# Mutating a minibinder for a hydrogenase maturation protease

The starting design is a helical minibinder of 77 residues with no reliably predicted placement on its target, a hydrogenase maturation protease from a Bacteroidota bacterium. All structures and binding effects here are computed, and only experiments could confirm them.

Target sequence: MSDGKRYTSPGDSERILFAGIGNLLRSDDGVGVALCRKLMPSEHRQILLAEMSIENYIGKINRMAPEKLILVDCVDFGRRPGYWRFLPVEELKETTFHTHHISLKTVSELFDMPVWVLGIQPRRLEFGESLSPDVQATTDHLAEMINASGGTACFNELSAAICLENQ

Starting binder sequence: SREEEKERIIREIVALAREFSRKSGVDLSPYLGGLDDPARAKELVENHEEVLAENASPELILIKVEVKRKIKRLNSL

A model of the two together, with the target as the first chain:
């Protein structure tokens, strides 16, 4: 137990799929994929590296039937680089940096389970194969938090952390 | 009536599938030729994810979203 508190969710069987979205060749636009590469698979956590092609995985994701889907992507919140939010996809008002002319919210209507977004504010989007330092720091922090959690506890940790860390 | 509303929604789904076929270049004539055939329309509704699988453009994705919305409406009746 990471904090000495009693969890109500250890042993909960909720399976969560993290899908990493982005372009690793566009600097911080690769953050969703980079974060998901750091996540450890477990009985409660599944990982999919969708990259630029999340729409090609709609059928696969629906057949996997996770209880919840978390899309990890770079999002323009208009905040400092490394700022992040965790929210239901239906509440996302910002555009992602992918130029499909279709919002992540609209594509997400094709998924059969609740969809959440873990969005991270980029600094740089030009050609480049590494994350900026502040985005990398956020990526490392979130990966550690997620890897330490399971099922429902992961949602609680992410929700609680957004209130404390995005000053 | 409720049955008339269901038939209207089904015709709208089939019209969207015709548009999908035209824009994608994928031949859906086994399904489209049976528009007035309830068994064919039902097959399209039940298997729409496999039938409307092409996703190469924003227009195709938007058609798929609209089909899913109409299927939800159909199932609510």
């Amino acid at each position: 137990m990471s904090d000495g508190k009693r969890y109500t969710s250890p042993g909960d069987s909720e399976r969560i799929l993290f899908a990493g979205i982005g372009n690793l060749l566009r600097s911080d636009d690769g953050v969703g994929v980079a974060l998901c590469r750091k996540l450890m698979p477990s009985e409660h956590r599944q990982i999919l590296l969708a990259e630029m092609s999340i729409e090609n995985y709609i059928g696969k994701i629906n057949r996997m039937a996770p209880e919840k889907l978390i899309l990890v992507d770079c999002v323009d919140f208009g905040r400092r680089p490394g700022y992040w939010r965790f929210l239901p996809v239906e509440e996302l008002k910002e555009t992602t940096f992918h130029t499909h002319h279709i919002s992540l919210k609209t594509v997400s209507e094709l998924f059969d389970m609740p969809v959440w977004v873990l969005g991270i504010q980029p600094r740089r989007l030009e050609f480049g194969e590494s994350l900026s330092p502040d985005v990398q720091a956020t990526t490392d922090h979130l990966a550690e938090m997620i890897n330490a959690s399971g099922g429902t506890a992961c949602f609680n940790e992410l929700s609680a952390a957004i209130c404390l860390e995005n000053q | 009536s409720r049955e008339e509303e269901k038939e209207r929604i089904i015709r709208e789904i089939v019209a969207l599938a015709r548009e999908f076929s035209r824009k994608s270049g994928v031949d859906l004539s086994p399904y489209l030729g049976g528009l007035d055939d309830p068994a064919r329309a039902k097959e399209l509704v039940e298997n729409h994810e496999e039938v409307l699988a092409e996703n190469a453009s924003p227009e195709l994705i938007l058609i798929k979203v609209e089909v899913k919305r109409k299927i939800k409406r159909l199932n609510s009746l």

Each variant is made from the incumbent, the best binder so far, and compared with it. Mutations carry forward only when their variant becomes the incumbent.

## Glutamate 46 to threonine and lysine 64 to leucine

The binder's Glu46 lies in helix 2 and Lys64 in helix 3, with no contacts that can be assigned. Is the binder improved by threonine at 46 and leucine at 64? It appears so: predicted binding rises greatly, and this variant becomes the incumbent.

Leu64 rests against target Leu110, while Thr46 makes no lasting contact. Replacing a charge with a nonpolar side chain beside a leucine plausibly helps, though the two mutations' effects cannot be separated.

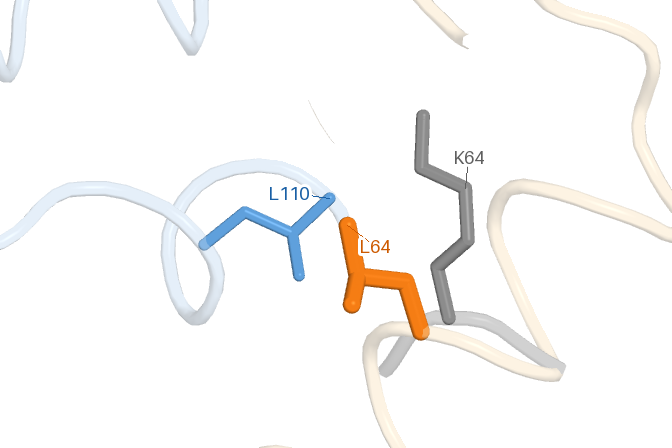
Lysine 64 to leucine beside target Leu110, with the old side chain gray, the new one orange and the target blue. In every panel, a dashed line is a polar contact in that particular model; the text counts only contacts that most of the models share.

## Leucine 52 to aspartate and alanine 56 to serine

The binder's Leu52, in helix 2, makes a backbone hydrogen bond to target Asn56, and its loop residue Ala56 touches target Glu55. Consider aspartate at 52 and serine at 56. Do they raise, lower, or preserve binding? They lower it sharply in the prediction.

The variant has no dependable placement. Both side chains become more polar, and aspartate may be repelled by target Glu55, but either mutation could be responsible.

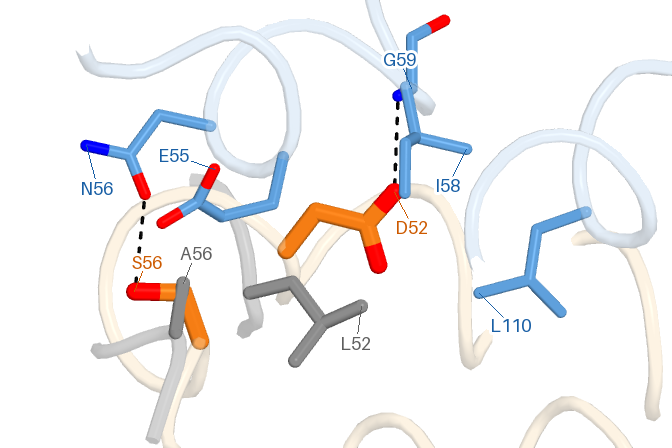
Leucine 52 to aspartate and alanine 56 to serine, with target Glu55, Asn56, Ile58, Gly59 and Leu110.

## Valine 65 to lysine

Val65, in binder helix 3, nestles against target Thr106 and Leu110. Does lysine here make the binder weaker? Yes, it is predicted to be much weaker.

No convincing complex forms in the model. A long, charged side chain probably cannot settle into the largely nonpolar space that valine fills.

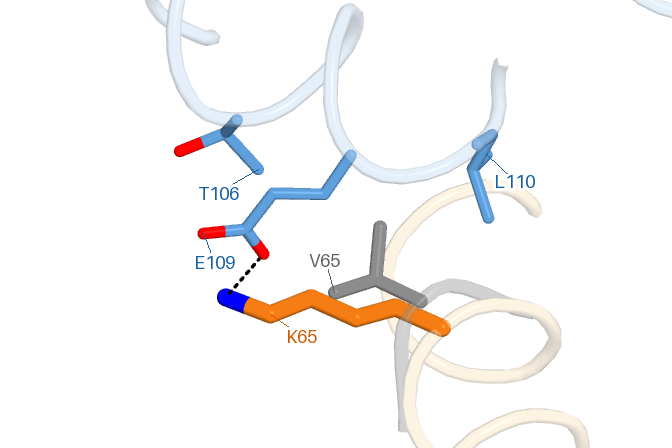
Valine 65 to lysine, with target Thr106, Glu109 and Leu110.

## Leucine 64 to methionine and lysine 68 to methionine

Both residues of binder helix 3 touch target Leu110. Lys68 also hydrogen-bonds to that leucine's backbone and forms a salt bridge with target Asp112. Is the binder improved by methionine at both positions? It appears not; predicted binding hardly changes, and the incumbent stays.

Both methionines lie against target Leu110. The polar links of Lys68 are gone, so either they contribute little or the new packing makes up for them.

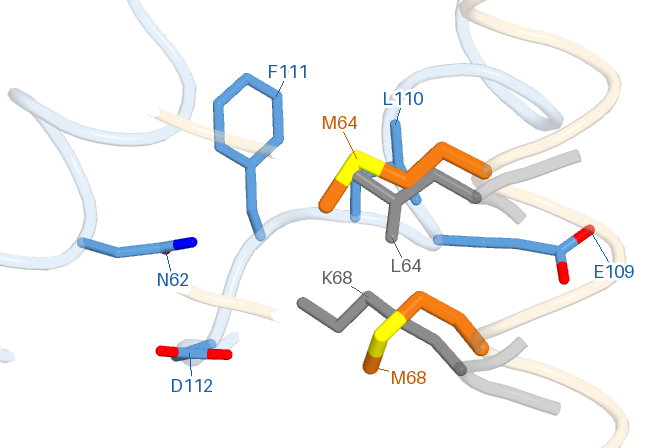
Leucine 64 and lysine 68 to methionine, with target Asn62, Glu109, Leu110, Phe111 and Asp112.

## Leucine 64 to phenylalanine

Consider phenylalanine in place of the binder's Leu64, which meets target Leu110. Does it raise, lower, or preserve binding? It raises predicted binding, and this variant becomes the incumbent.

Phe64 keeps the same partner. Its broad, rigid ring may cover target Leu110 more fully than leucine or methionine does.

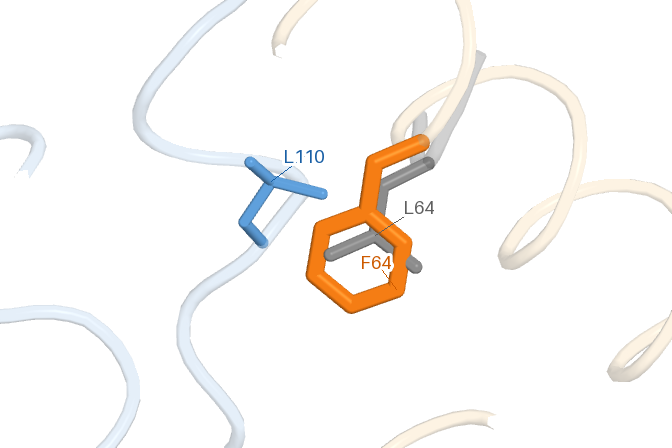
Leucine 64 to phenylalanine, with target Leu110.

## Glutamate 49 to leucine and glutamate 54 to asparagine

In binder helix 2, Glu49 lies across target Ile58 and Gly59 and hydrogen-bonds to target Asn62, close to the like charge of target Asp112. Binder Glu54 only grazes target Asn56. Do leucine at 49 and asparagine at 54 weaken the binder? Yes, modelled binding is far weaker.

The binder shifts, and Leu49 finds no stable partner. Binder Asn54 touches target Asn56, and binder Asn55 hydrogen-bonds to it. Binder Glu50 takes over the bond to target Asn62, again near Asp112, while binder Leu52 and Ala56 lose their contacts. Glu49 may hold the helix in register, though this pair cannot establish that.

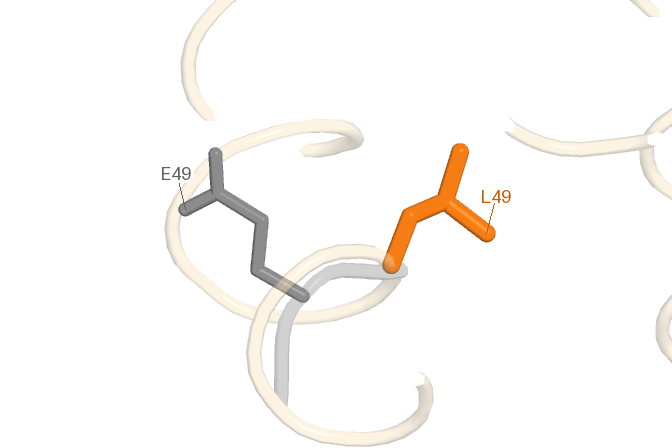
Glutamate 49 to leucine, with the old binder laid onto the new pose and no target residue near enough to draw.

## Glutamate 49 to threonine and asparagine 55 to threonine

The binder's Glu49 engages target Ile58, Gly59 and Asn62, while its loop residue Asn55 brushes target Asn56. Is the binder improved by threonine at both positions? It appears not; predicted binding worsens greatly.

Thr49 still touches target Ile58 and Gly59 but lacks the bond to Asn62, and Thr55 has no regular partner. Binder Leu52 loses its backbone bond, although Lys68 gains a hydrogen bond to the backbone of target Glu109. Threonine may be too short to stand in for glutamate, but the loop mutation could also matter.

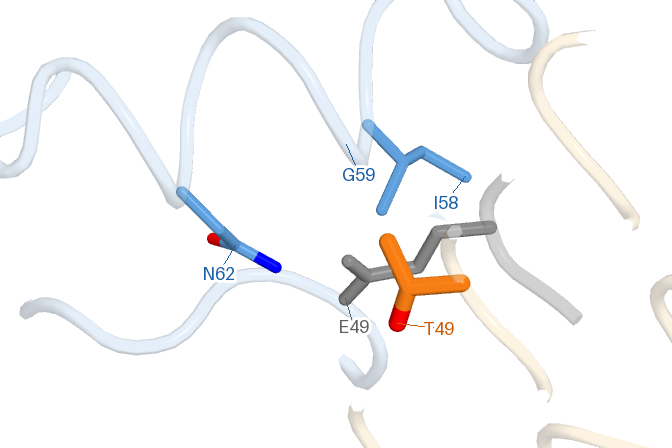
Glutamate 49 to threonine, with target Ile58, Gly59 and Asn62.

## Leucine 62 to glutamate and lysine 68 to tyrosine

In binder helix 3, Leu62 leans on target Ile102, and Lys68 engages target Leu110 and Asp112. Consider glutamate at 62 and tyrosine at 68. Do they raise, lower, or preserve binding? They lower computed binding steeply.

The binder's position becomes uncertain. A charge against isoleucine is probably costly, and the bulky tyrosine may add to the problem.

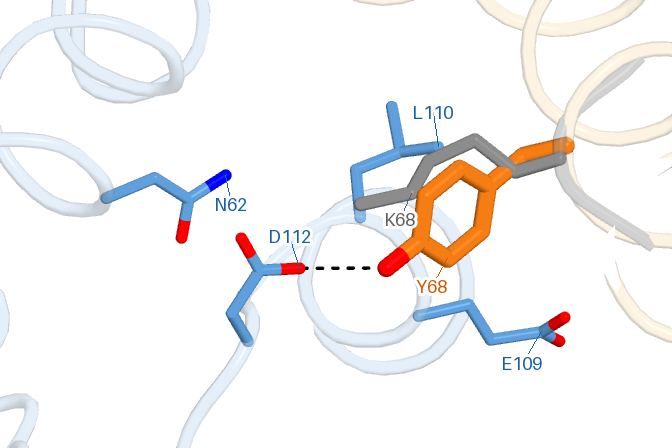
Lysine 68 to tyrosine, with target Asn62, Glu109, Leu110 and Asp112.

## Proline 58 to lysine

Pro58, early in binder helix 3, contacts target His101 and Ile102. Does lysine here weaken the binder? No, predicted binding is essentially unchanged, and the incumbent stays.

Lys58 keeps those contacts and adds a hydrogen bond to the backbone of target His101. Such a bond may gain little because it replaces bonds to water.

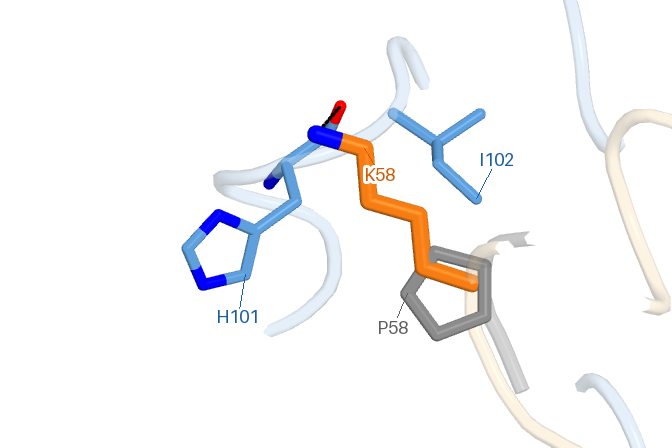
Proline 58 to lysine, with target His101 and Ile102.

## Glutamate 49 to alanine and glutamate 54 to aspartate

Binder Glu49 reaches over target Ile58 and Gly59 to Asn62, while binder Glu54 skims target Asn56. Is the binder improved by alanine at 49 and aspartate at 54? It appears not; modelled binding is much worse.

No trustworthy placement emerges. Alanine cannot supply glutamate's reach or hydrogen bond, a likely cause, although aspartate may share the blame.

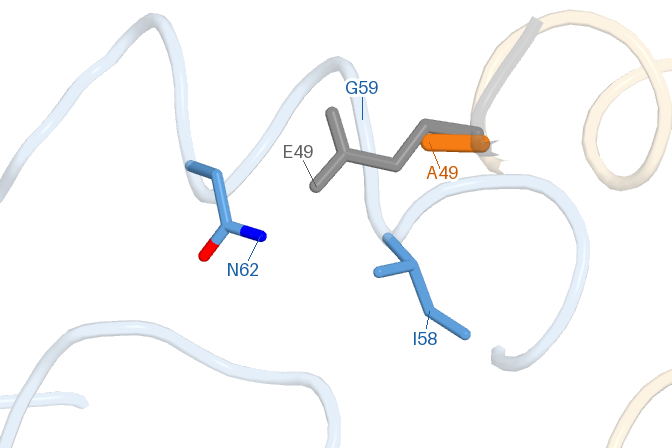
Glutamate 49 to alanine, laid onto the earlier design's pose, with target Ile58, Gly59 and Asn62.

## Leucine 62 to alanine

Consider alanine in place of binder Leu62, which sits against target Ile102. Does it raise, lower, or preserve binding? It lowers predicted binding by a wide margin.

Ala62 makes no consistent contact, and binder Val65 trades target Thr106 for Glu109. This lone mutation suggests that position 62 needs enough nonpolar bulk to reach target Ile102.

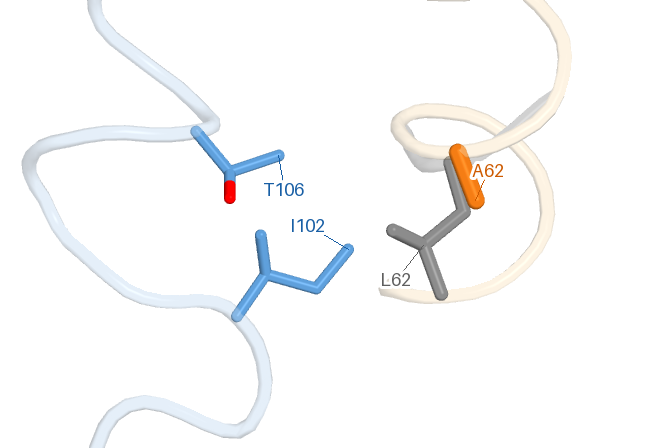
Leucine 62 to alanine, with target Ile102 and Thr106.

## Glutamate 43 to aspartate

Glu43, in binder helix 2, has no persistent contact with the target. Does aspartate here weaken the binder? No, computed binding is about the same, and the incumbent stays.

Asp43 also remains off the interface, where a shorter side chain of the same charge probably matters little.

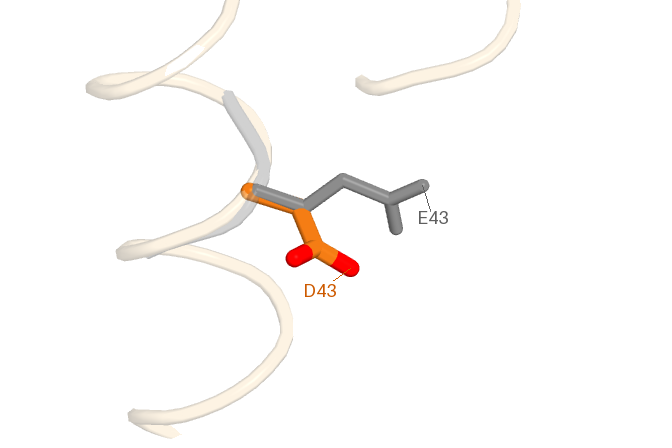
Glutamate 43 to aspartate, with no target residue near enough to draw.

## Lysine 42 to arginine and threonine 46 to isoleucine

Neither Lys42 nor Thr46, in binder helix 2, keeps in touch with the target. Is the binder improved by arginine at 42 and isoleucine at 46? It appears so: predicted binding strengthens, and this variant becomes the incumbent.

Neither new residue has a steady target partner, so contacts do not explain the gain. The pair might stabilize the helix, since isoleucine generally suits helices better than threonine does, but neither mutation can be credited alone.

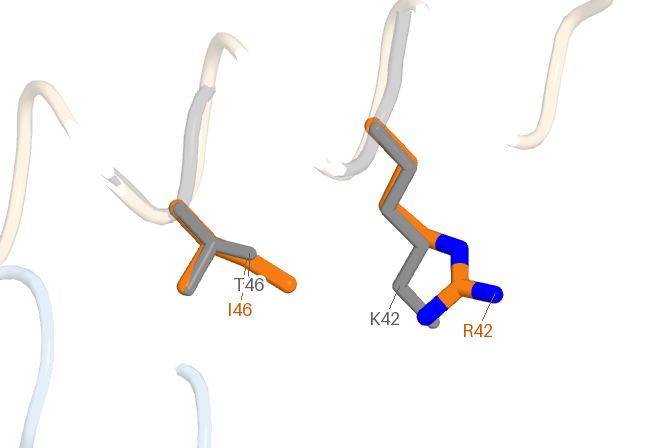
Lysine 42 to arginine and threonine 46 to isoleucine, with no target residue near enough to draw.

## Leucine 62 to methionine and lysine 72 to glutamate

In binder helix 3, Leu62 touches target Ile102, while Lys72 has no fixed partner. Consider methionine at 62 and glutamate at 72. Do they raise, lower, or preserve binding? They lower it greatly in the model.

Met62 reaches target Ile102 and Thr106, Glu72 stays free of the target, and binder Glu49 loses touch with target Ile58. Methionine may fit differently enough to disturb the interface, or the charge reversal may be unfavorable near an acidic target surface.

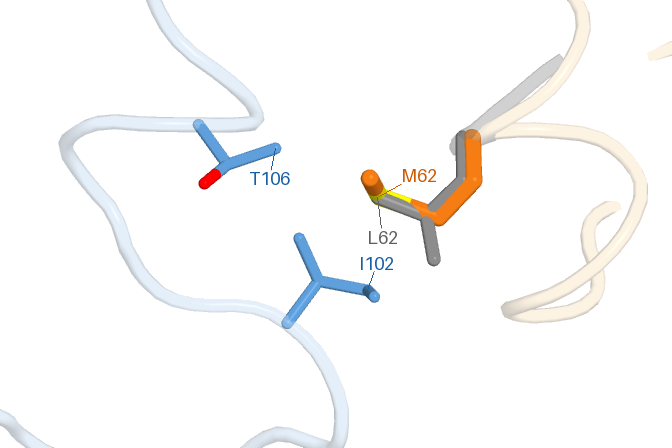
Leucine 62 to methionine, with target Ile102 and Thr106.

## Glutamate 54 to aspartate and isoleucine 61 to glutamate

Binder Glu54 just reaches target Asn56, while Ile61, in helix 3, presses against target Glu55 and Ile102. Do aspartate at 54 and glutamate at 61 weaken the binder? Yes, it is predicted to be far weaker.

The model no longer places it with confidence. Glu61 would put a negative charge between an acid and a nonpolar side chain, the likelier cause, though the mutations are not separated.

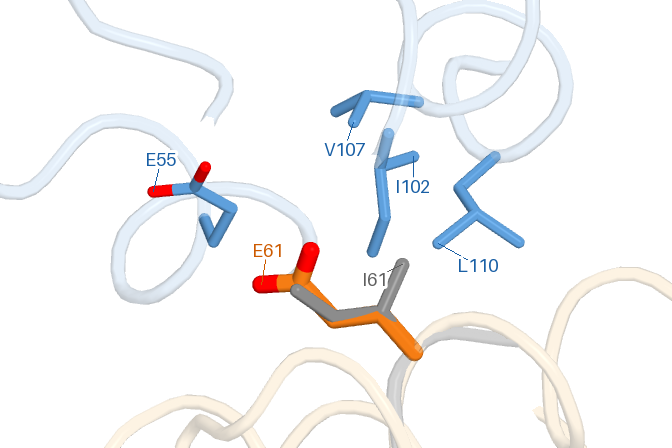
Isoleucine 61 to glutamate, laid onto the earlier design's pose, with target Glu55, Ile102, Val107 and Leu110.

## Glutamate 49 to valine

Binder Glu49 contacts target Ile58, Gly59 and Asn62, near the negative charge of Asp112. Is the binder improved by valine here? It appears not; predicted binding falls sharply.

Val49 touches only target Ile58, and binder Leu52 loses its backbone bond to target Asn56. Glutamate's reach and hydrogen bond seem to outweigh any repulsion, which also fits the variants carrying leucine, threonine and alanine here.

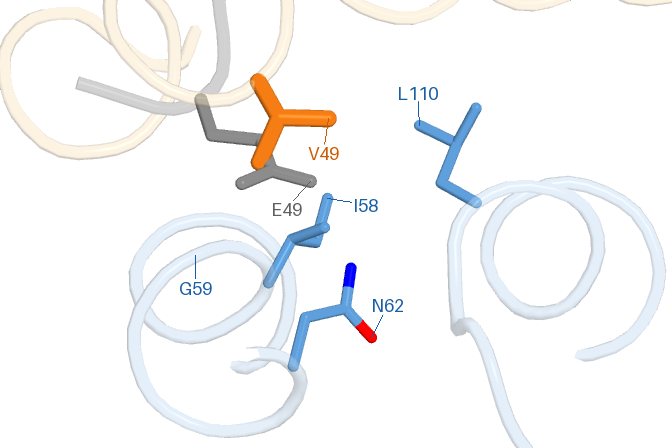
Glutamate 49 to valine, with target Ile58, Gly59, Asn62 and Leu110.

## Arginine 69 to glutamate

Arg69, in binder helix 3, forms a salt bridge with target Glu109. Consider glutamate in its place. Does it raise, lower, or preserve binding? It lowers predicted binding severely.

The variant finds no well-defined position, probably because an attraction has become a repulsion between acids.

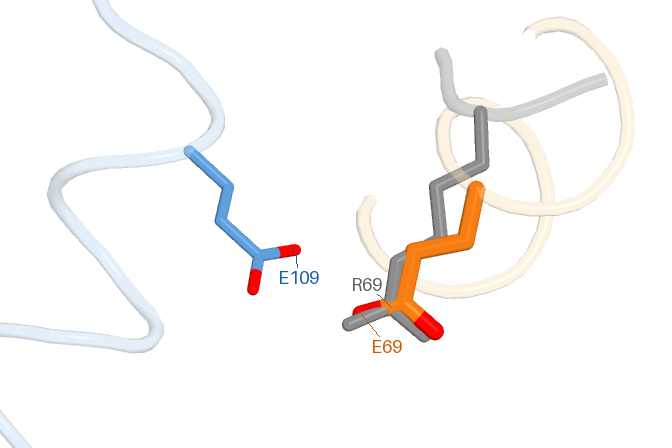
Arginine 69 to glutamate, with target Glu109.

## The final design and what the target wants

The best design is the incumbent carrying lysine 42 to arginine, glutamate 46 to isoleucine (by way of threonine) and lysine 64 to phenylalanine (by way of leucine). It has a confidently modelled interface and is predicted to bind far better than the start.

Final binder sequence: SREEEKERIIREIVALAREFSRKSGVDLSPYLGGLDDPARARELVINHEEVLAENASPELILIFVEVKRKIKRLNSL

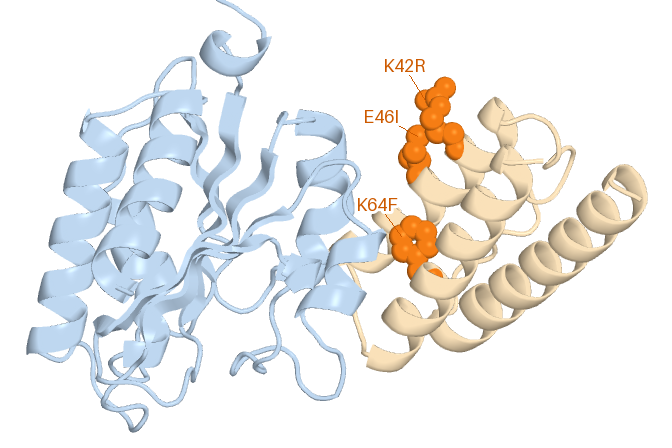
The whole final complex, with the target pale blue, the binder pale orange and side chains that differ from the start as orange spheres.

The predictions favor a nonpolar face on binder helix 3, with Ile61 and Leu62 against target Ile102, compact Val65 against target Thr106 and Leu110, and aromatic Phe64 on Leu110. They disfavor charges on this face and a side chain as small as alanine at 62.

Around that core, they favor polar anchors: binder Glu49 bonded to target Asn62, the backbone of binder Leu52 bonded to target Asn56, and positive Arg69 opposite target Glu109. The binder's small Ala56 rests on target Glu55. Binder positions 58 and 68 touch the target but tolerate some change, while Arg42 and Ile46 are favored as a pair without steady contact. Beyond the core, the predictions argue against short or nonpolar replacements at 49, an acid at 69, and making 52 and 56 polar together.